A glutamate projects from a helix of ClpS, the Clp protease adaptor from Flavobacteriales, with a proline and an isoleucine to one side and an exposed phenylalanine to the other. This is the surface addressed by the nanobody we start from. All the structures here are predicted by computation, and each outcome is a computed assessment of the interface, not a measurement.

The target sequence: MSMNPEIDVLEEVLTVEETVDKKDLIVFNDDVNSFDHVINSLIKVCKHKPIQAEQCTFIVHYKGKCQVKRGDYEQLEPMCVALHDRGISAEIQ

The starting nanobody: DVQLQASGGGSVQAGGSLRLSCVASQNIVGTVVMGWYRQVPGSQRERVALILEDRTVYAGSVEGRFTISRDNAKNSIYLQMNNLKPEDSAVYYCRASLEEYYWGQGTQVTVSS

Co-folded model of the target and the binder:
Amino acid sequence: MSMNPEIDVLEEVLTVEETVDKKDLIVFNDDVNSFDHVINSLIKVCKHKPIQAEQCTFIVHYKGKCQVKRGDYEQLEPMCVALHDRGISAEIQ
Amino acid sequence: DVQLQASGGGSVQAGGSLRLSCVASQNIVGTVVMGWYRQVPGSQRERVALILEDRTVYAGSVEGRFTISRDNAKNSIYLQMNNLKPEDSAVYYCRASLEEYYWGQGTQVTVSS
Repeated sequence: MSMNPEIDVLEEVLTVEETVDKKDLIVFNDDVNSFDHVINSLIKVCKHKPIQAEQCTFIVHYKGKCQVKRGDYEQLEPMCVALHDRGISAEIQ
Repeated sequence: DVQLQASGGGSVQAGGSLRLSCVASQNIVGTVVMGWYRQVPGSQRERVALILEDRTVYAGSVEGRFTISRDNAKNSIYLQMNNLKPEDSAVYYCRASLEEYYWGQGTQVTVSS
């Protein structure tokens, strides 16, 4: 039976990383942005493929909001800022 | 790859109607955004109408006159164009939004005064 505290700590660190809460980047409908502007912004900022960007934009339009990306805060924050810079309402939740 | 075939264009006098059809080579109608675009020479293609399931979006210039619809069994979408105006004259293209955009070949619509 081998007891290696460095290996045990590494396994716990990996487990913690696997259970770290993921956040969601949410885009909200507003009355200002055109359908095409939202689509193009999702493609450019969030790296959506056309299928994802257009479906999300439909959902934003008809349901008021859509999750556009899931990830850790450090990944999502620059995307959220970039969407805000484009006049798009977005939050990390 | 998806192939889209548009048809139903033609010549009509102002106030008339036309119905465009677009048939997809794969069973995608009702699962992805599809729609109609139009282009006059020297301009960019402009969005006319989009459909996803039963939800639709129209360009302001055609709202109330054009209706996009779908028939999943025929793997097709349609554009019913009523009260046509000379400014509706263009080549009309259907498009499907998958991992890439897939375009049909255009069908010419010509509306005379």

In the starting model, that glutamate, target Glu54, meets Arg95, Ser97 and Tyr101 of the binder's CDR3. CDR2 lies over the target's aromatic residues Phe35, Phe58 and Tyr62, CDR1 reaches target Ile51 and Gln55, and framework Arg47 forms a salt bridge with target Asp36. Each variant is compared with the parent sequence, meaning the best design up to that point.

The first variant is Ser97Arg in CDR3, where the serine rests against target Pro50 and Glu54 and hydrogen bonds to the glutamate. The mutation is predicted to impair binding severely. The nanobody can no longer be placed with confidence, so there are no new contacts to interpret. Arginine might seem a natural partner for a carboxylate, but a position this close to the helix probably has no room for it.

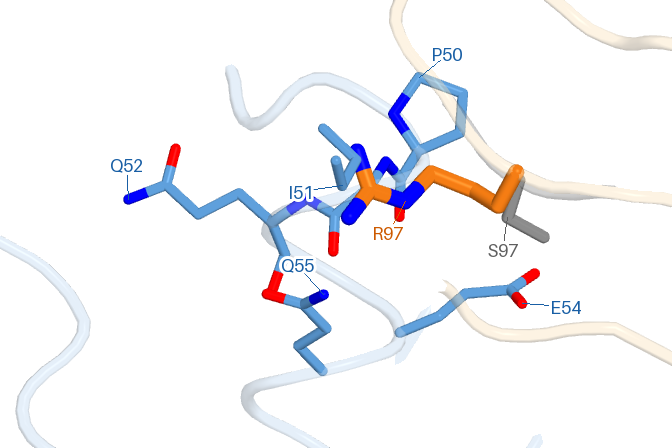
Ser97Arg is laid onto the parent's pose near target Pro50, Glu54 and Gln55, with the old side chain gray, the new one orange and the target's residues blue. The close-ups each come from a single predicted structure, whose polar contacts are dashed; the description keeps to bonds found in a majority of the models.

Tyr101Asn changes another CDR3 residue that lies against target Pro50 and Glu54 and hydrogen bonds to the latter. Predicted affinity is much lower, and the model gives no reliable arrangement of the complex. Asparagine can donate a hydrogen bond too, but it likely lacks both the reach to the glutamate and the flat surface that a ring offers a proline.

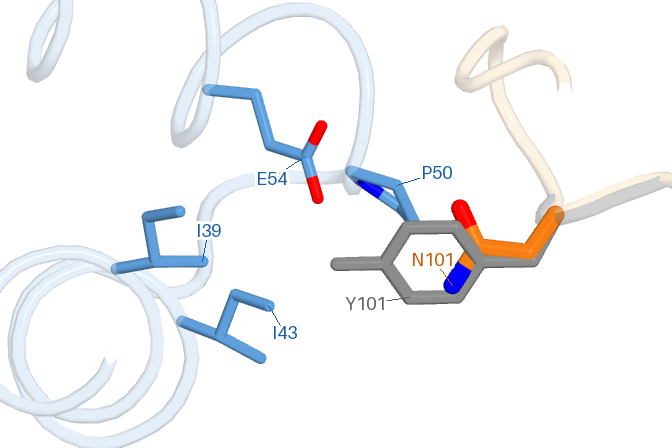
Tyr101Asn is superimposed on the parent's pose beside target Ile39, Ile43, Pro50 and Glu54.

With Glu99Phe we move to a CDR3 residue that only grazes target Lys49, Pro50 and Ile51. This is expected to reduce affinity sharply, and the docking becomes uncertain. Such light contacts do not explain so large an effect. The acid may complement the nearby lysine at a distance, or a phenyl ring may disturb the loop's conformation.

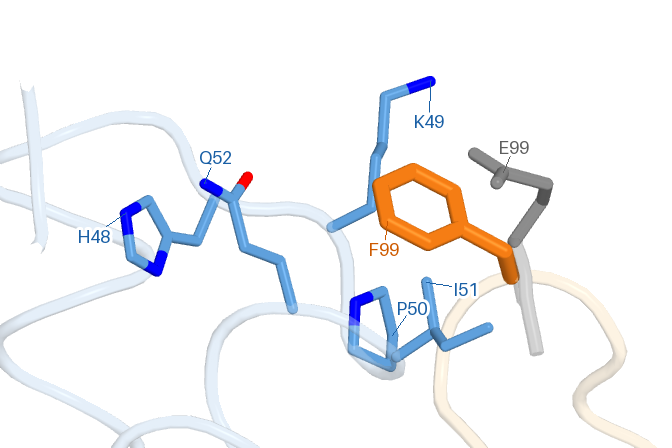
Glu99Phe is overlaid on the parent's pose next to target Lys49, Pro50 and Ile51.

In CDR2, Arg55Ser replaces an arginine that leans on target Phe58 and Tyr62 while holding its positive charge near target Lys63. The change is predicted to diminish binding. Serine still touches Phe58 but loses Tyr62, and the backbone hydrogen bond from binder Thr56 to that tyrosine goes too. Binder Val32 and Ser97 come away from target Ile51 and Pro50, respectively, although binder Tyr101 picks up Ile51. Any relief of charge repulsion is apparently outweighed by the lost contacts.

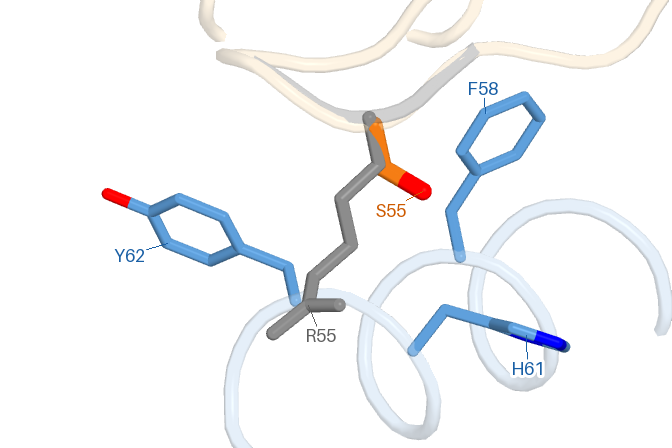
Arg55Ser is shown with target Phe58, His61 and Tyr62, the parent laid onto the variant's pose.

Leu50Met/Ile51Trp alters neighbouring CDR2 residues. Binder Leu50 sits against target Phe35 and Phe58, while the binder's own Ile51 makes only glancing contact with Phe58. Predicted affinity is lower for the pair, and no trustworthy pose emerges. The tryptophan may be too bulky for its place in the nanobody, or methionine may fit the aromatics less well, but the effects cannot be separated.

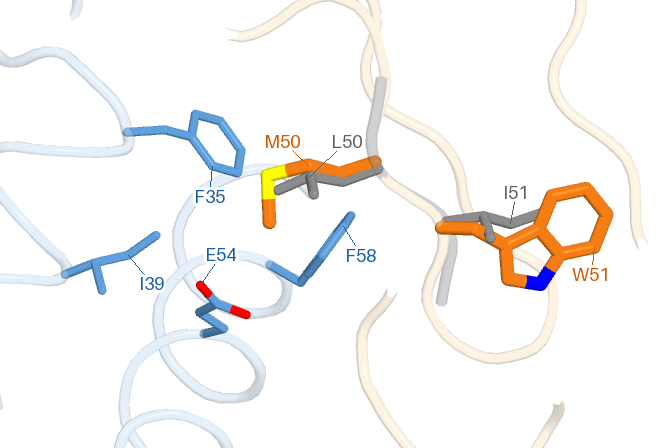
The binder's Leu50Met/Ile51Trp mutations appear with target Phe35, Ile39, Glu54 and Phe58.

Arg55Val returns to the arginine that lies across target Phe58 and Tyr62, close to Lys63. Predicted affinity is essentially unchanged, and the parent sequence stays. The nanobody shifts, bringing valine against target Phe35, Phe58, His61 and Tyr62, binder Glu53 against Tyr62, and binder Tyr101 against target Ile51. It also gives up the same Val32, Thr56 and Ser97 contacts as the serine variant. A hydrophobic side chain seems to suit this patch, with the gains here roughly cancelled by the losses.

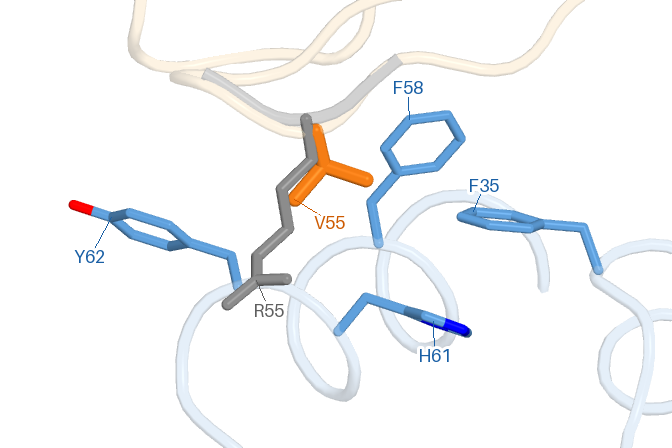
Arg55Val is seen among target Phe35, Phe58, His61 and Tyr62, with the parent superimposed on the variant's pose.

Leu98Tyr concerns a CDR3 residue whose backbone hydrogen bonds to the backbone of target Ile51. The mutation is expected to reduce affinity greatly, and it leaves the binder's position unresolved. Tyrosine has the same main-chain atoms to offer, so the likely trouble is that its larger side chain keeps the loop from presenting them properly.

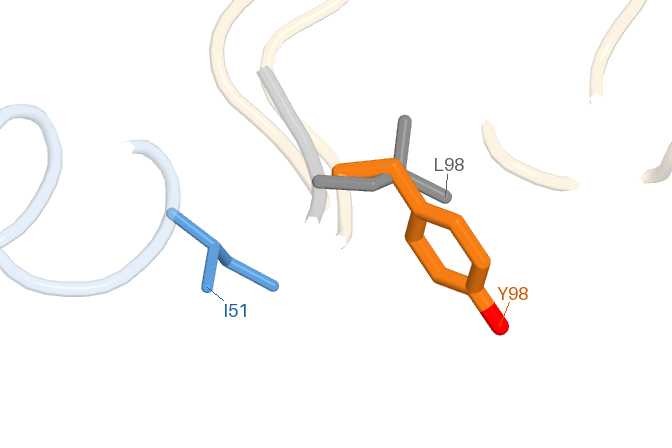
Leu98Tyr is placed on the parent's pose alongside target Ile51.

Further along CDR3, Glu100Tyr replaces a residue that just brushes target Pro50. It is predicted to impair binding. The tyrosine is no more engaged with the proline than the glutamate was, so the contacts offer no explanation. An added ring evidently need not produce added packing.

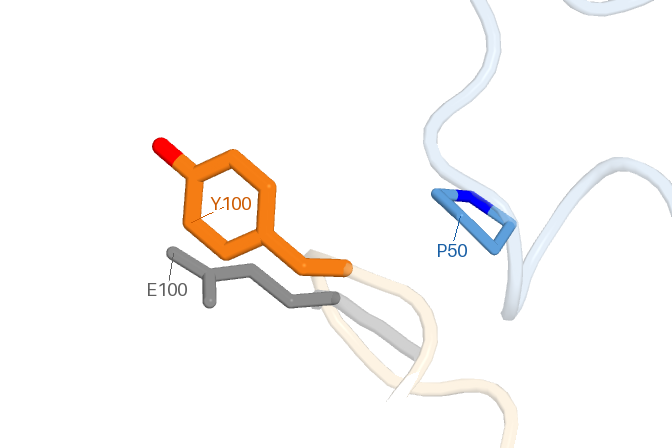
Glu100Tyr is drawn with target Pro50.

Leu98Ala trims the side chain at the position that makes the main-chain hydrogen bond to target Ile51. Predicted affinity is lower, though the drop is smaller than with tyrosine, and again the complex is not modelled with confidence. Since both a larger and a smaller residue fare worse, leucine may be about the size needed to support this part of the loop.

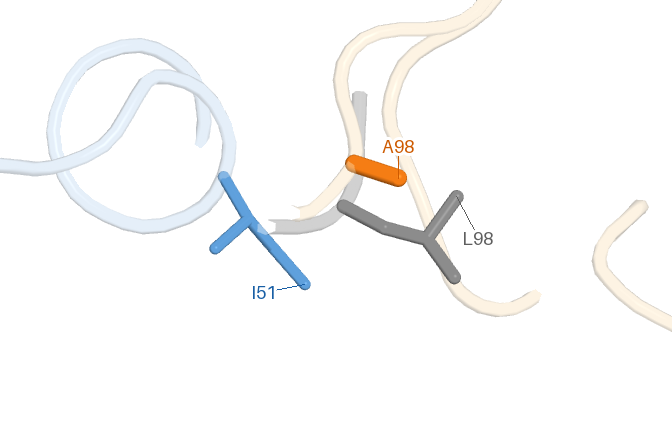
Leu98Ala is shown beside target Ile51.

Thr56Leu, in CDR2, changes a residue that hydrogen bonds through its backbone to target Tyr62. The substitution is predicted to diminish binding. That bond survives, so the cause is not apparent from the contacts. Perhaps threonine's small, polar side chain is better suited to the local surroundings.

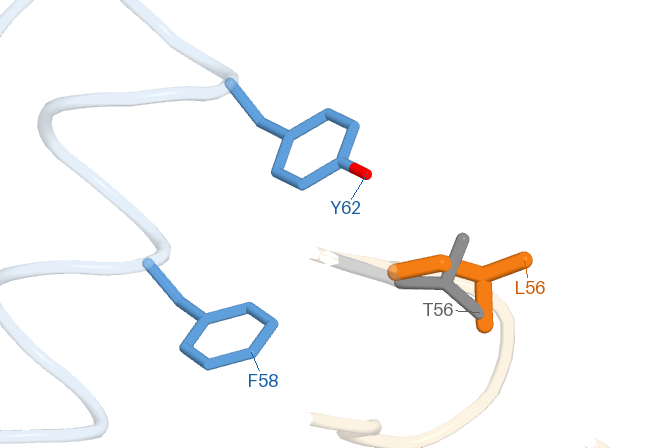
Thr56Leu appears near target Phe58 and Tyr62.

Arg95His/Glu99Arg combines mutations in CDR3, at the arginine that forms a salt bridge with target Glu54 and the glutamate that skims target Lys49, Pro50 and Ile51. Together they are predicted to impair binding heavily, and the model settles on no dependable pose. A shorter, mostly neutral histidine would hardly preserve the salt bridge, and an arginine at 99 could repel Lys49. Either or both may be responsible.

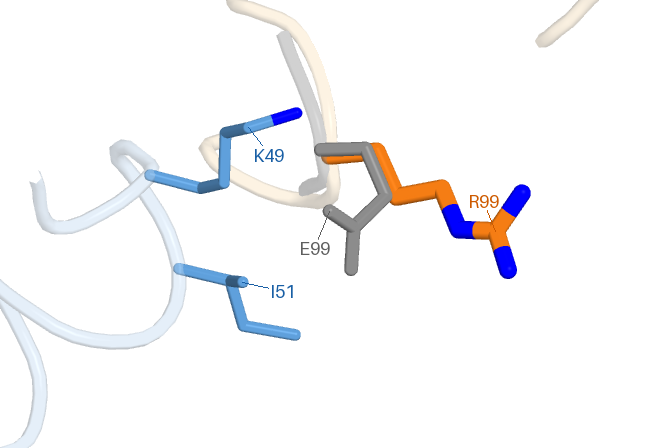
Glu99Arg, from the double variant laid onto the parent's pose, is shown with target Lys49 and Ile51.

Leu52Asn/Tyr101His spans CDR2 and CDR3. The leucine contacts target Gln55 and Phe58, and the tyrosine covers target Pro50 and hydrogen bonds to Glu54. Predicted affinity is far lower, with the binder's placement in doubt. The earlier Tyr101Asn result makes loss of the tyrosine a plausible cause, but this pair cannot tell us what Leu52Asn does alone.

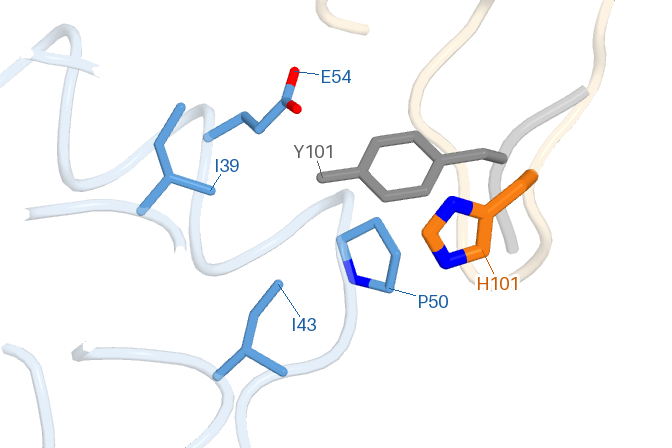
Tyr101His, from the double variant overlaid on the parent's pose, is drawn with target Ile39, Ile43, Pro50 and Glu54.

Thr31Val/Thr56Ile swaps threonines in CDR1 and CDR2 for branched hydrophobic residues. Both hydrogen bond through the backbone, Thr31 to target Gln55 and Thr56 to target Tyr62. This combination is expected to reduce affinity. Both bonds persist, which leaves the result unexplained by contacts. It is consistent with Thr56Leu in suggesting that a greasier residue at 56 is unhelpful, though position 31 may contribute.

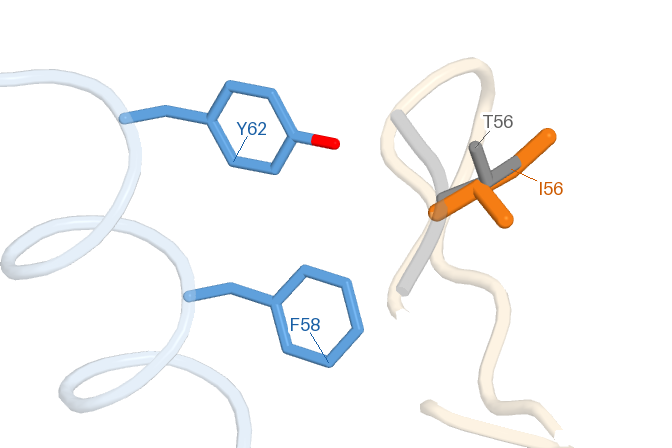
Thr56Ile, part of the double variant, is shown near target Phe58 and Tyr62.

Val32Ala shortens a CDR1 side chain that rests on target Ile51. The mutation is predicted to improve binding, and this variant becomes the parent sequence. Alanine scarcely reaches the isoleucine, binder Val33 loses its packing with target Phe58, and binder Ser97 and Tyr101 lose theirs with Glu54 while keeping their hydrogen bonds to it. These losses do not account for a gain. Possibly the smaller residue lets the loops settle against the helix with less strain.

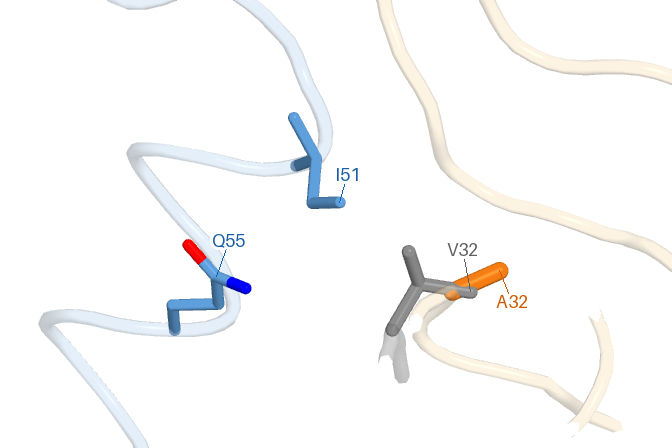
Val32Ala is drawn with target Ile51 and Gln55.

On that background, Arg55Met replaces the CDR2 arginine that contacts target Phe58 and Tyr62 with its charge near Lys63. It is expected to enhance affinity and is carried forward alongside Val32Ala. Methionine keeps both aromatic contacts without bringing a positive charge to the lysine. This suggests a common reading of the substitutions at 55, allowing for the different parent. All remove the charge, but serine sacrifices packing and valine packs in a shifted pose, whereas the long, flexible methionine can stand in for the arginine's aliphatic stem.

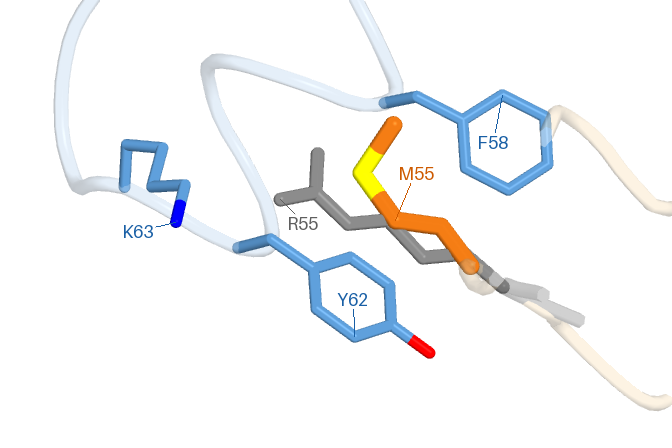
Arg55Met appears with target Phe58, Tyr62 and Lys63.

Gly30Ser/Leu52Asn pairs a CDR1 glycine that has no consistent contact with the target and the CDR2 leucine lying against target Gln55 and Phe58. The variant is predicted to boost binding substantially, and both mutations are kept. Asn52 retains the leucine's packing partners and adds a hydrogen bond to Gln55. Binder Glu53 now hydrogen bonds to that glutamine too, and binder Val33 packs against it. Meanwhile, binder Ser97 gains contact with target Pro50 and loses a hydrogen bond to the backbone of target Ile51.

The polar network around Gln55 is an attractive explanation, but neither mutation is tested alone, and Ser30 could influence the loop even though it makes no steady contact itself. Leu52Asn also occurs in the much poorer variant with Tyr101His, on an earlier parent, so a pair's result is a weak guide to its individual members.

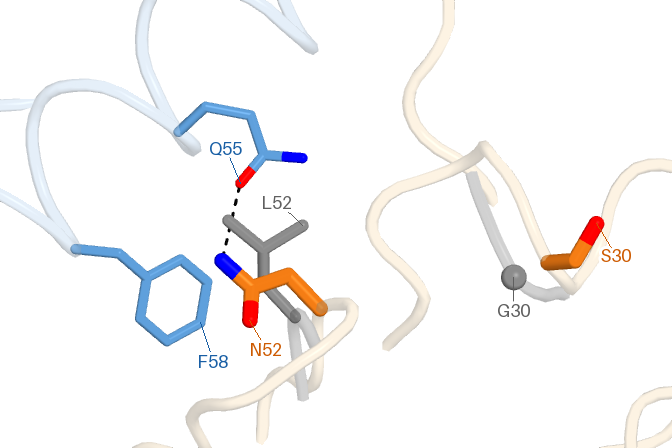
Gly30Ser/Leu52Asn is shown with target Gln55 and Phe58.

The best design overall is therefore Gly30Ser/Val32Ala/Leu52Asn/Arg55Met. Its predicted affinity is much higher than that of the starting nanobody, and its interface is modelled with confidence.

The final sequence: DVQLQASGGGSVQAGGSLRLSCVASQNIVSTAVMGWYRQVPGSQRERVALINEDMTVYAGSVEGRFTISRDNAKNSIYLQMNNLKPEDSAVYYCRASLEEYYWGQGTQVTVSS

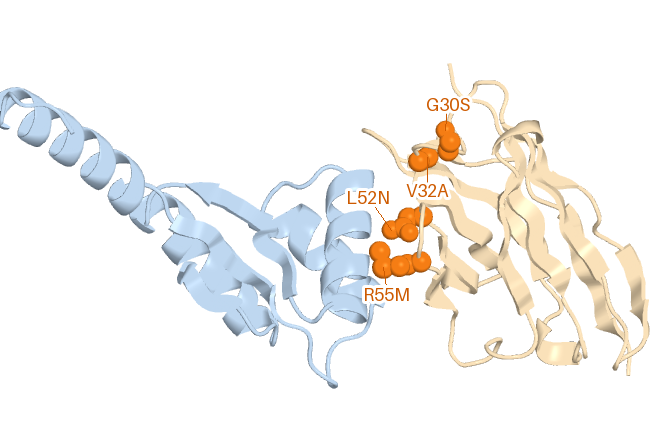
The whole final complex is shown with the target pale blue, the binder pale orange and the side chains that differ from the start as orange spheres.

For this face of ClpS, the predictions favor a CDR3 built around target Glu54, with Arg95 for the salt bridge, a small hydrogen-bonding serine at 97, and a tyrosine at 101 that reaches the carboxylate while packing against target Ile43 and Pro50. Leucine is preferred to alanine or tyrosine at 98, where the backbone pairs with target Ile51. Over the target's Phe35, Phe58 and Tyr62, the favored binder presents hydrophobic Leu50 and Val57 and a long, uncharged side chain at 55. It keeps Thr56, with its backbone bond to Tyr62, and the salt bridge from Arg47 to target Asp36. It also has a small residue at 32 and, with Ser30 present, surrounds target Gln55 with Val33 and the polar Asn52 and Glu53.

The predictions argue against extra bulk at binder positions 97 and 98, a shorter residue at 101, aromatics in place of the glutamates at 99 and 100, and a larger hydrophobic residue at 56. At 55, they favor removing the positive charge near target Lys63, provided the replacement still covers Phe58 and Tyr62 without displacing the rest of the nanobody.